The target was Cmr5, a CRISPR type III-B/RAMP module-associated protein.

Target sequence: MNLEYEAAKTAHYIVKECEQGGISSREVENVITKTLGVLQENGIYGCIIYLYSLSDDKESNNIIISKLLQMLKLLGVETPVNVNDYENVLKFIIDNVCNDLEKLLMLKQLWEQTLVYARYASKARK

Starting nanobody, numbered sequentially along the chain: QVQLVESGGGLVQPGGSLRLSCAASRSISSSYVLGWYRQAPGKERESVASHLPRGGTFYADSVKGRFTISRDNAKNTVYLQMNSLKPEDTAVYYCTTFDISRDRISWGQGTQVTVSS

Structure prediction before any mutation:
């Protein structure tokens, strides 16, 4: 129950911050939709790689990964201290999430629901 | 697909209350996200309230504690109870449904709410 609320809250602020940064609703929806597809096909690890592999100048990717990583607190996992440190983020996820199947599945579901709600919110901007 | 018709808007003094209704042309699946958005003149449309598939609710910070979203499945109706209204709540209010499985949003035509002394 609380996780559904947290997913909706996080999704709201992802889209709101992208808006405030001047990112078009079409671009936000596109990035969210692709991110969701990668998460569904490749899991948490692939989703992180995808978000970090996009253009360094894209603020939407940075907003999305930052908000998604902050959700680790909901699973009792400390968040990584620096989202700009790509290799440390990946190692942290491997060591603290990927080695615990229950946490891995819960995080995937939580991120998936967040991105679904963010897609809705980005469509509603138009 | 689903047609949505809002009603209940109008002119009200600050501190007043209104209840908005949104009638749907067909039954609304429990798996849909239901929402209210608003747009003030010269501003972008913003989320006000959402009713989530498992029964949770989410509110924008500006309306939390004052507005309540609810649904009546028997009547195919979504409500927004608006209390302690402020001039900054003045906007056209839109009802939405989001069909997650089809990635489809439906909109009502909007109802005007004006909060003026």
């Amino acid at each position: 129950m609380n996780l559904e609320y947290e997913a909706a809250k996080t999704a709201h602020y992802i889209v709101k911050e992208c808006e405030q940064g001047g990112i078009s609703s079409r671009e936000v929806e596109n990035v969210i939709t692709k991110t969701l597809g990668v998460l569904q096909e490749n899991g948490i690890y692939g989703c992180i790689i995808y978000l970090y592999s996009l253009s360094d100048d894209k603020e939407s990717n940075n907003i999305i990964i930052s908000k998604l990583l902050q959700m680790l607190k909901l699973l009792g996992v400390e968040t990584p201290v620096n989202v700009n440190d790509y290799e440390n983020v990946l190692k942290f996820i491997i060591d603290n999430v990927c080695n615990d199947l229950e946490k891995l599945l819960m995080l995937k579901q939580l991120w998936e629901q967040t991105l679904v709600y963010a897609r809705y919110a980005s469509k509603a901007r138009k | 697909q689903v047609q949505l018709v809002e009603s209940g808007g109008g002119l009200v003094q600050p501190g007043g209350s209104l209840r908005l209704s949104c009638a749907a042309s067909r039954s609304i699946s429990s798996s849909y996200v239901l929402g209210w958005y608003r747009q003030a003149p010269g501003k972008e449309r913003e989320s006000v309230a959402s009713h989530l598939p498992r029964g949770g609710t989410f509110y924008a910070d500006s309306v939390k504690g004052r507005f309540t979203i609810s649904r009546d499945n028997a009547k195919n109706t979504v409500y927004l109870q608006m209390n302690s209204l402020k001039p900054e709540d003045t906007a056209v209010y839109y009802c939405t449904t989001f069909d997650i499985s089809r990635d489809r949003i439906s909109w009502g035509q909007g109802t005007q709410v004006t909060v003026s002394s």

Nothing here was tested at the bench; every structure and outcome is a model's prediction.

## Mutant 1: F58W

The predicted effect of F58W on affinity was detrimental. In the parent, our starting nanobody, Phe58 of CDR2 lay against the target's Tyr5, Lys9 and His12. Tryptophan reached Ala8 but left Tyr5, and the binder's Asp61 lost its hydrogen bond to target Tyr13. The larger ring probably fitted less well, despite new packing elsewhere, and we stayed with the parent.

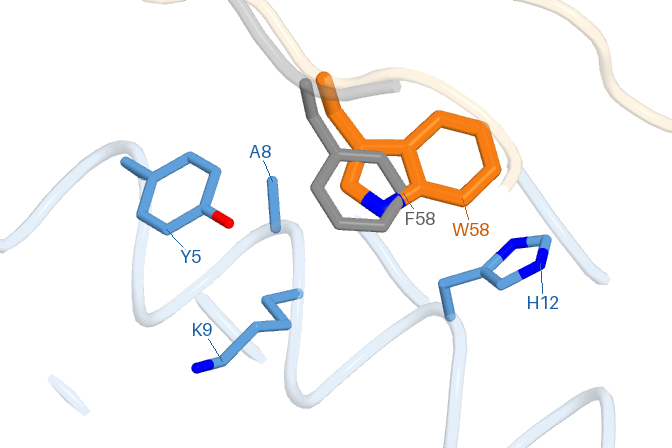
F58W, with the old side chain in gray, the new one in orange, and target Tyr5, Ala8, Lys9 and His12 in blue. Only one of the repeated predictions is pictured each time, with dashes for its possible hydrogen bonds; the description keeps to bonds found in a majority of the models.

## Mutant 2: P53L

With the parent as the baseline, P53L raised predicted affinity. Pro53 in CDR2 had only grazed the target's Glu4 and Tyr117. Leucine packed against Tyr117 and made backbone hydrogen bonds to both residues. Proline has no amide hydrogen and restricts the backbone, so replacing it may have let the loop settle. The binder's Lys64 also gained a hydrogen bond to target Tyr5. This became the parent.

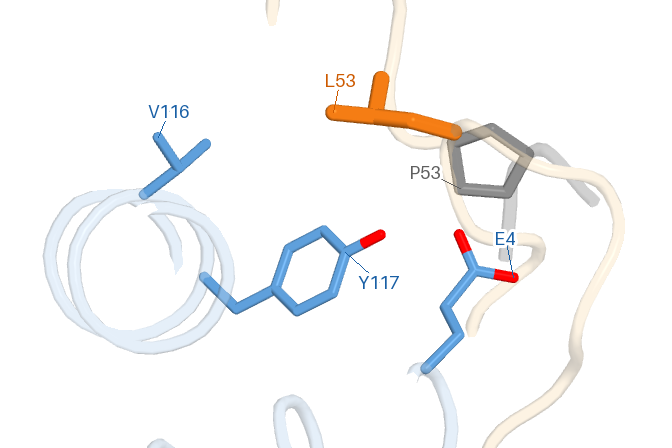
P53L beside target Glu4, Val116 and Tyr117.

## Mutant 3: L53Y+G55N+T96V

In silico, L53Y+G55N+T96V looked like a major downgrade. Tyr53 still touched target Tyr117, but without leucine's backbone hydrogen bonds. Asn55, like the glycine before it, hardly met target Glu4. Over in CDR3, valine lacked the hydroxyl of Thr96, so a hydrogen bond to target Tyr120 gave way to simple packing. Those lost bonds were plausible causes, though we could not single out one mutation.

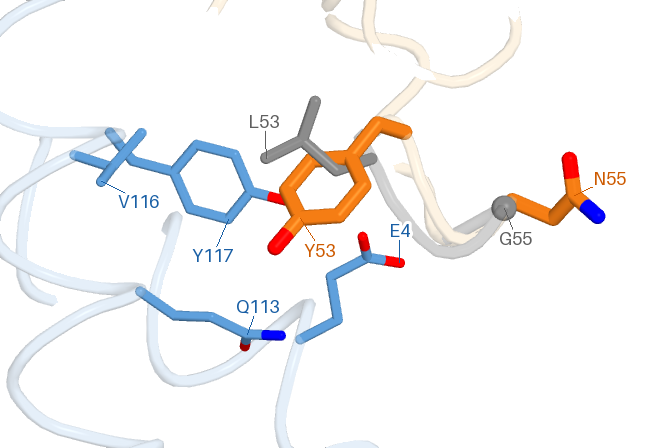
L53Y and G55N near target Glu4, Gln113, Val116 and Tyr117.

## Mutant 4: F98Y

What F98Y did to predicted binding was improve it. Phe98 in CDR3 had rested on the target's Tyr120 and Lys123. Tyrosine held on to Tyr120 and added a hydrogen bond to target Arg119. That bond presumably outweighed the packing on Lys123 that both this residue and the binder's Asp103 gave up. We carried F98Y forward.

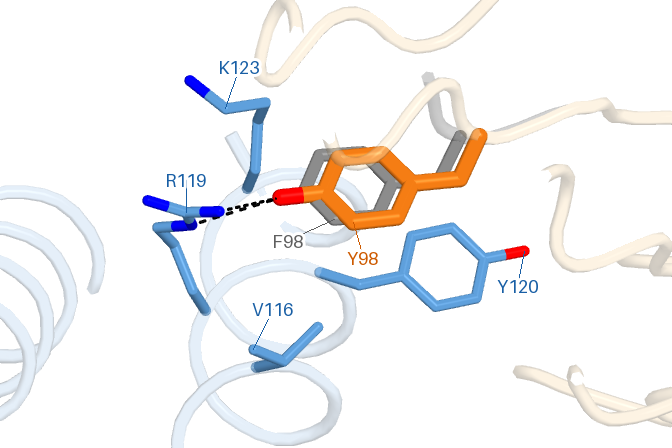
F98Y among target Val116, Arg119, Tyr120 and Lys123.

## Mutant 5: L53S+R54D+Y98F

With L53S+R54D+Y98F, the binder was predicted to grip the target far worse. Ser53 hydrogen-bonded to target Glu4 but lost Tyr117. Asp54 kept arginine's contacts with Glu4, but put a negative charge beside that acid, and the binder's Gly56 lost its backbone bond there. Meanwhile, Y98F removed the bond to target Arg119, undoing the previous gain. All three may have contributed.

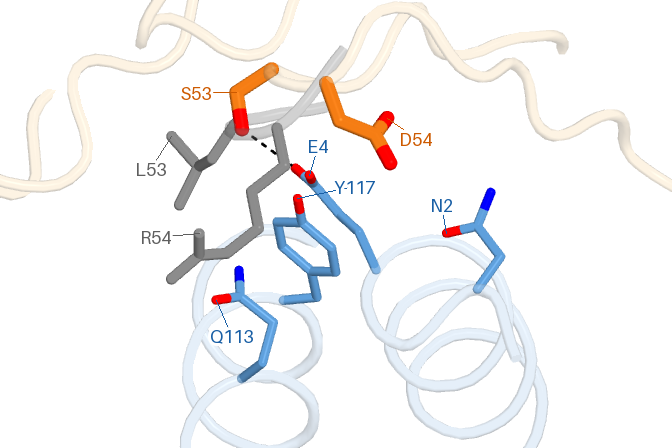
R54D and L53S with target Asn2, Glu4, Gln113 and Tyr117.

## Mutant 6: V33F+L53M+I100E

The computed effect of V33F+L53M+I100E on affinity was severely detrimental. In the parent, Val33 of CDR1 nestled against target Tyr117 and Tyr120, Leu53 engaged Glu4 and Tyr117, and Ile100 of CDR3 covered Val116 and made a backbone bond to Arg119. The mutant could not be placed reliably, so we had no new contacts to read. Crowding at position 33, or a charge against nonpolar Val116, could have been responsible.

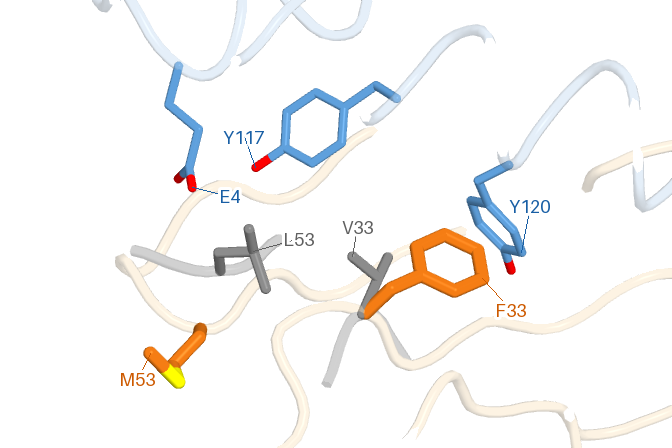
V33F and L53M laid onto the parent's pose, near target Glu4, Tyr117 and Tyr120.

## Mutant 7: I105L

Against the parent, I105L left predicted affinity near baseline. Both isomers packed on the target's Tyr120, Lys123 and Ala124, so this CDR3 position seemed indifferent to where the side chain branched. The binder's Tyr98 picked up contact with Lys123, to no clear benefit, and the parent stayed as it was.

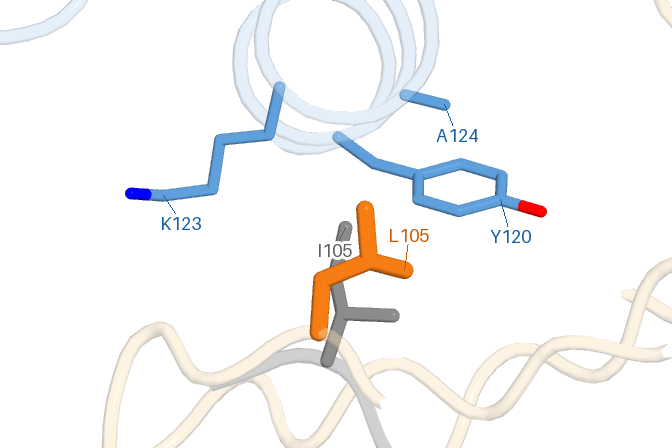
I105L against target Tyr120, Lys123 and Ala124.

## Mutant 8: G35R

When modelled, G35R looked like a steep downgrade. Gly35 in CDR1 had only brushed target Tyr120, and with arginine there, no trustworthy complex emerged. Most likely there was no room for a long, charged side chain. A residue that makes little contact is not necessarily free to change.

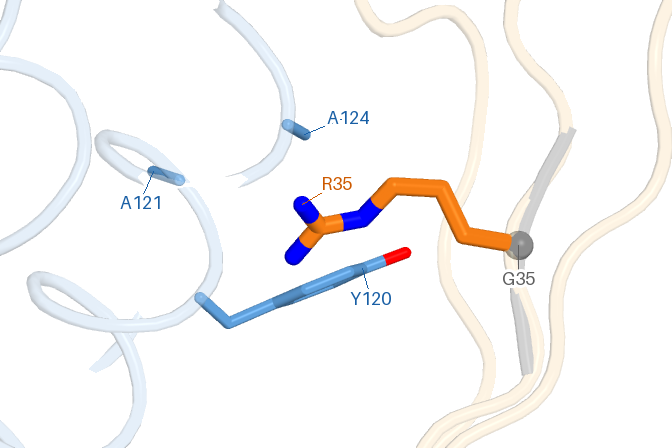
G35R laid onto the parent's pose, beside target Tyr120, Ala121 and Ala124.

## Mutant 9: R54K+I100V+I105L

Relative to the parent, R54K+I100V+I105L improved predicted binding. Lys54 preserved the positive charge, packing and backbone bond at target Glu4. Val100 stayed on target Val116, though the backbone bond to Arg119 went, and Leu105 kept isoleucine's partners. The binder's Tyr98 and Asp103 both regained packing on target Lys123.

These small shifts did not clearly explain the gain. I105L alone had been neutral, which suggested a role for one or both of the others, or for the combination. All three went into the new parent.

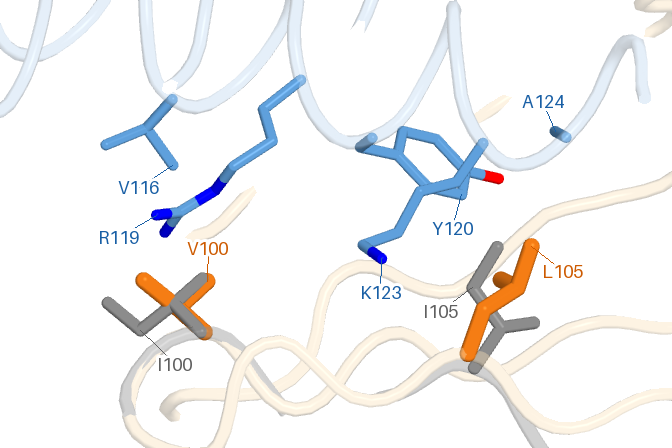
I105L and I100V with target Val116, Arg119, Tyr120, Lys123 and Ala124.

## Mutant 10: S101R

With S101R, the binder was expected to hold the target about as well as before. Neither serine nor arginine made lasting contact from this CDR3 position, so the added charge apparently had nothing to act on. We kept serine.

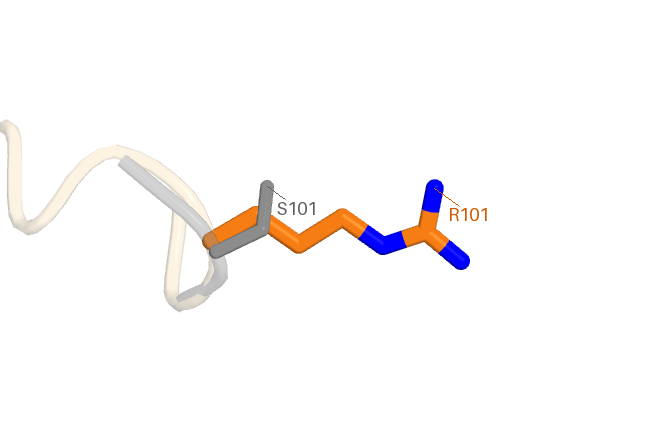
S101R, with no target residue close enough to be drawn.

## Mutant 11: V33F

On its own, V33F had a strongly detrimental effect on predicted affinity. Valine had fitted against target Tyr117 and Tyr120, whereas the mutant docked differently, with Phe33 on the target's Leu101 and Leu104. The ring was probably too bulky for the original site, and it may have been enough to account for Mutant 6 as well.

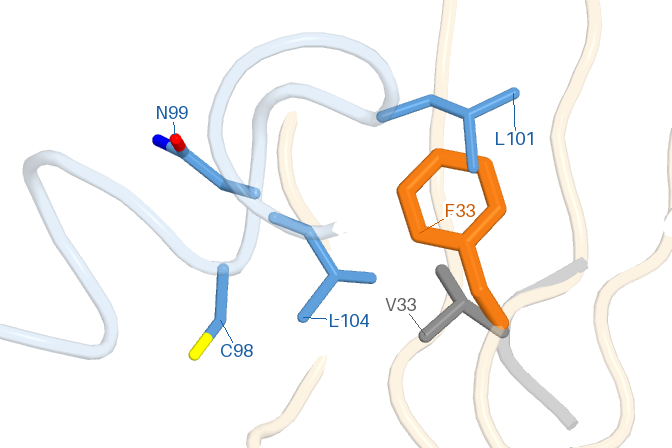
V33F near target Cys98, Asn99, Leu101 and Leu104, with the parent laid onto the new pose.

## Mutant 12: T96R

Compared with the parent, T96R lowered predicted affinity. The hydrogen bond from Thr96 to target Tyr120 disappeared, and the binder took up another pose, with Arg96 forming a salt bridge to target Glu59. That ion pair apparently did not make up for the original fit. As with valine earlier, losing this threonine went with a poorer design.

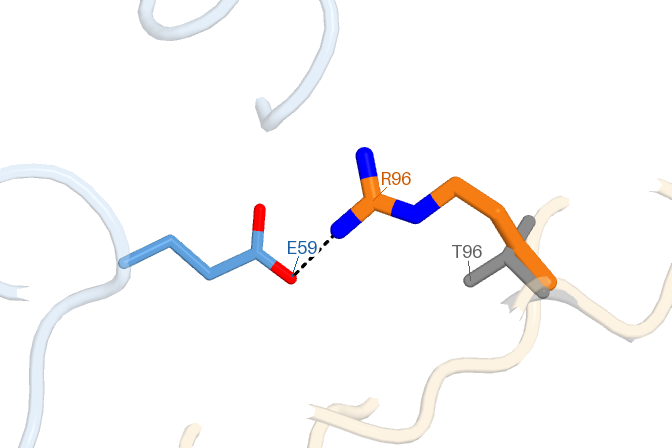
T96R and target Glu59, with the parent laid onto the new pose.

## Mutant 13: Y98I

In the model, Y98I came out as a large downgrade. Tyr98 had bonded to target Arg119 while lying against Tyr120 and Lys123, and the isoleucine mutant found no convincing pose. Since phenylalanine had supported a complex, the ring likely provided the essential packing, with the hydroxyl as a bonus.

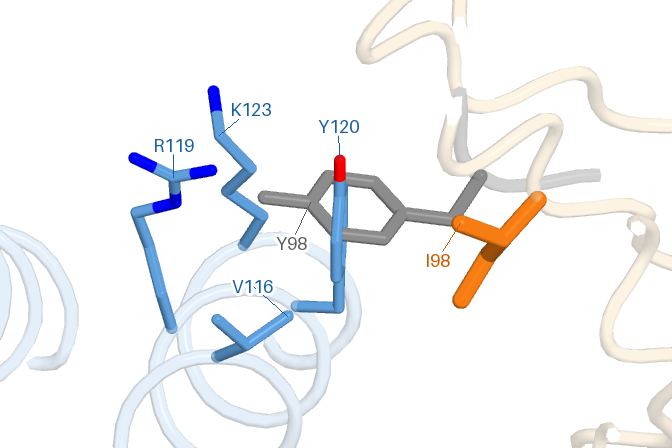
Y98I with target Val116, Arg119, Tyr120 and Lys123.

## Mutant 14: L52F+F58Y+D103N

What L52F+F58Y+D103N did to predicted binding was reduce it sharply. Phe52 in CDR2 retained leucine's contacts with target Glu4, Ala8 and Tyr117. Tyr58 kept target Lys9 and His12 but lost Tyr5 and Ala8, and the Asp61 bond to target Tyr13 vanished again. Neutral Asn103 in CDR3 removed a like-charge pairing with target Glu29, but gave up the salt bridges to Arg119 and Lys123. The losses at 58 and 103 were plausible causes, though neither was isolated.

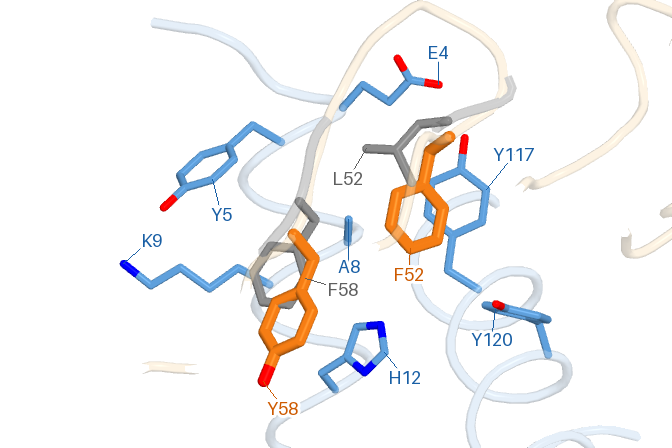
L52F and F58Y with target Glu4, Tyr5, Ala8, Lys9, His12, Tyr117 and Tyr120.

## Mutant 15: F58I

With F58I, the modelled binder gripped the target less well. Isoleucine kept target Tyr5 and Ala8 but fell short of Lys9 and His12, and once more the binder's Asp61 let go of target Tyr13. Of the residues tried here, only phenylalanine seemed to span the whole patch.

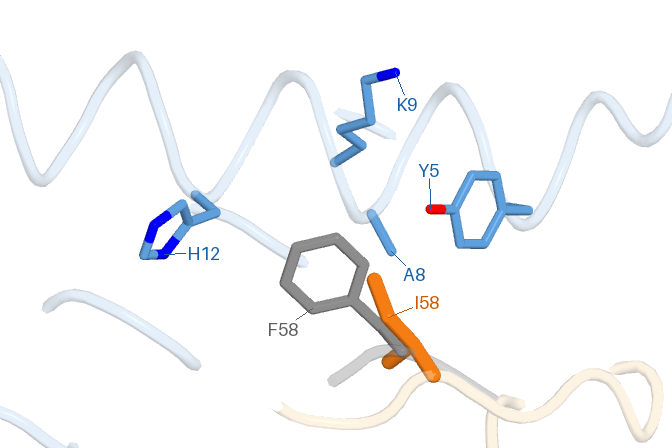
F58I against target Tyr5, Ala8, Lys9 and His12.

## What the target wanted

The best design was Mutant 9, carrying P53L+R54K+F98Y+I100V+I105L. It had a confidently modelled interface and was predicted to bind far better than the starting nanobody.

Final sequence: QVQLVESGGGLVQPGGSLRLSCAASRSISSSYVLGWYRQAPGKERESVASHLLKGGTFYADSVKGRFTISRDNAKNTVYLQMNSLKPEDTAVYYCTTYDVSRDRLSWGQGTQVTVSS

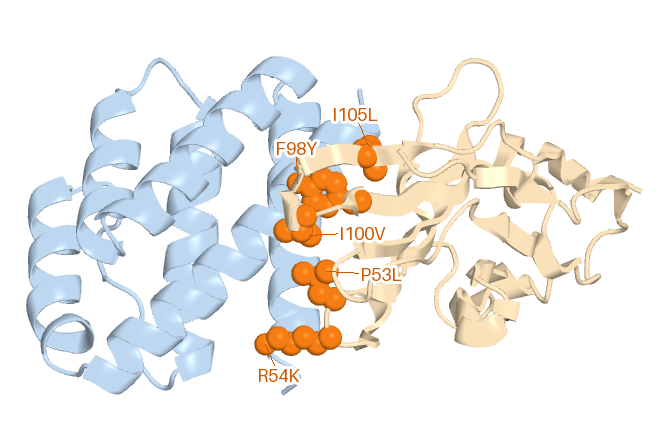
The whole final complex, with the target in pale blue, the binder in pale orange and the side chains changed from the start as orange spheres.

The predictions favored a binder that covered two helical stretches of the target. Along target Glu4 to Tyr13, they favored leucine at binder position 53, bridging Glu4 and Tyr117, with Leu52 and a positive residue at 54 alongside. Phenylalanine suited 58, where every replacement also cost Asp61 its hydrogen bond.

Along target Val116 to Ala124, they favored a compact valine at binder position 33, glycine at 35, threonine at 96 to bond with Tyr120, and tyrosine at 98 to reach Arg119. Aliphatic side chains suited 100 and 105, and the best design kept Asp103 paired with target Arg119 and Lys123.

They argued against bulk at binder positions 33, 35 and 96, and against losing the ring at 98. Less firmly, since these changes came in combinations, they also disfavored an acid beside target Glu4 and the loss of the charge at binder position 103.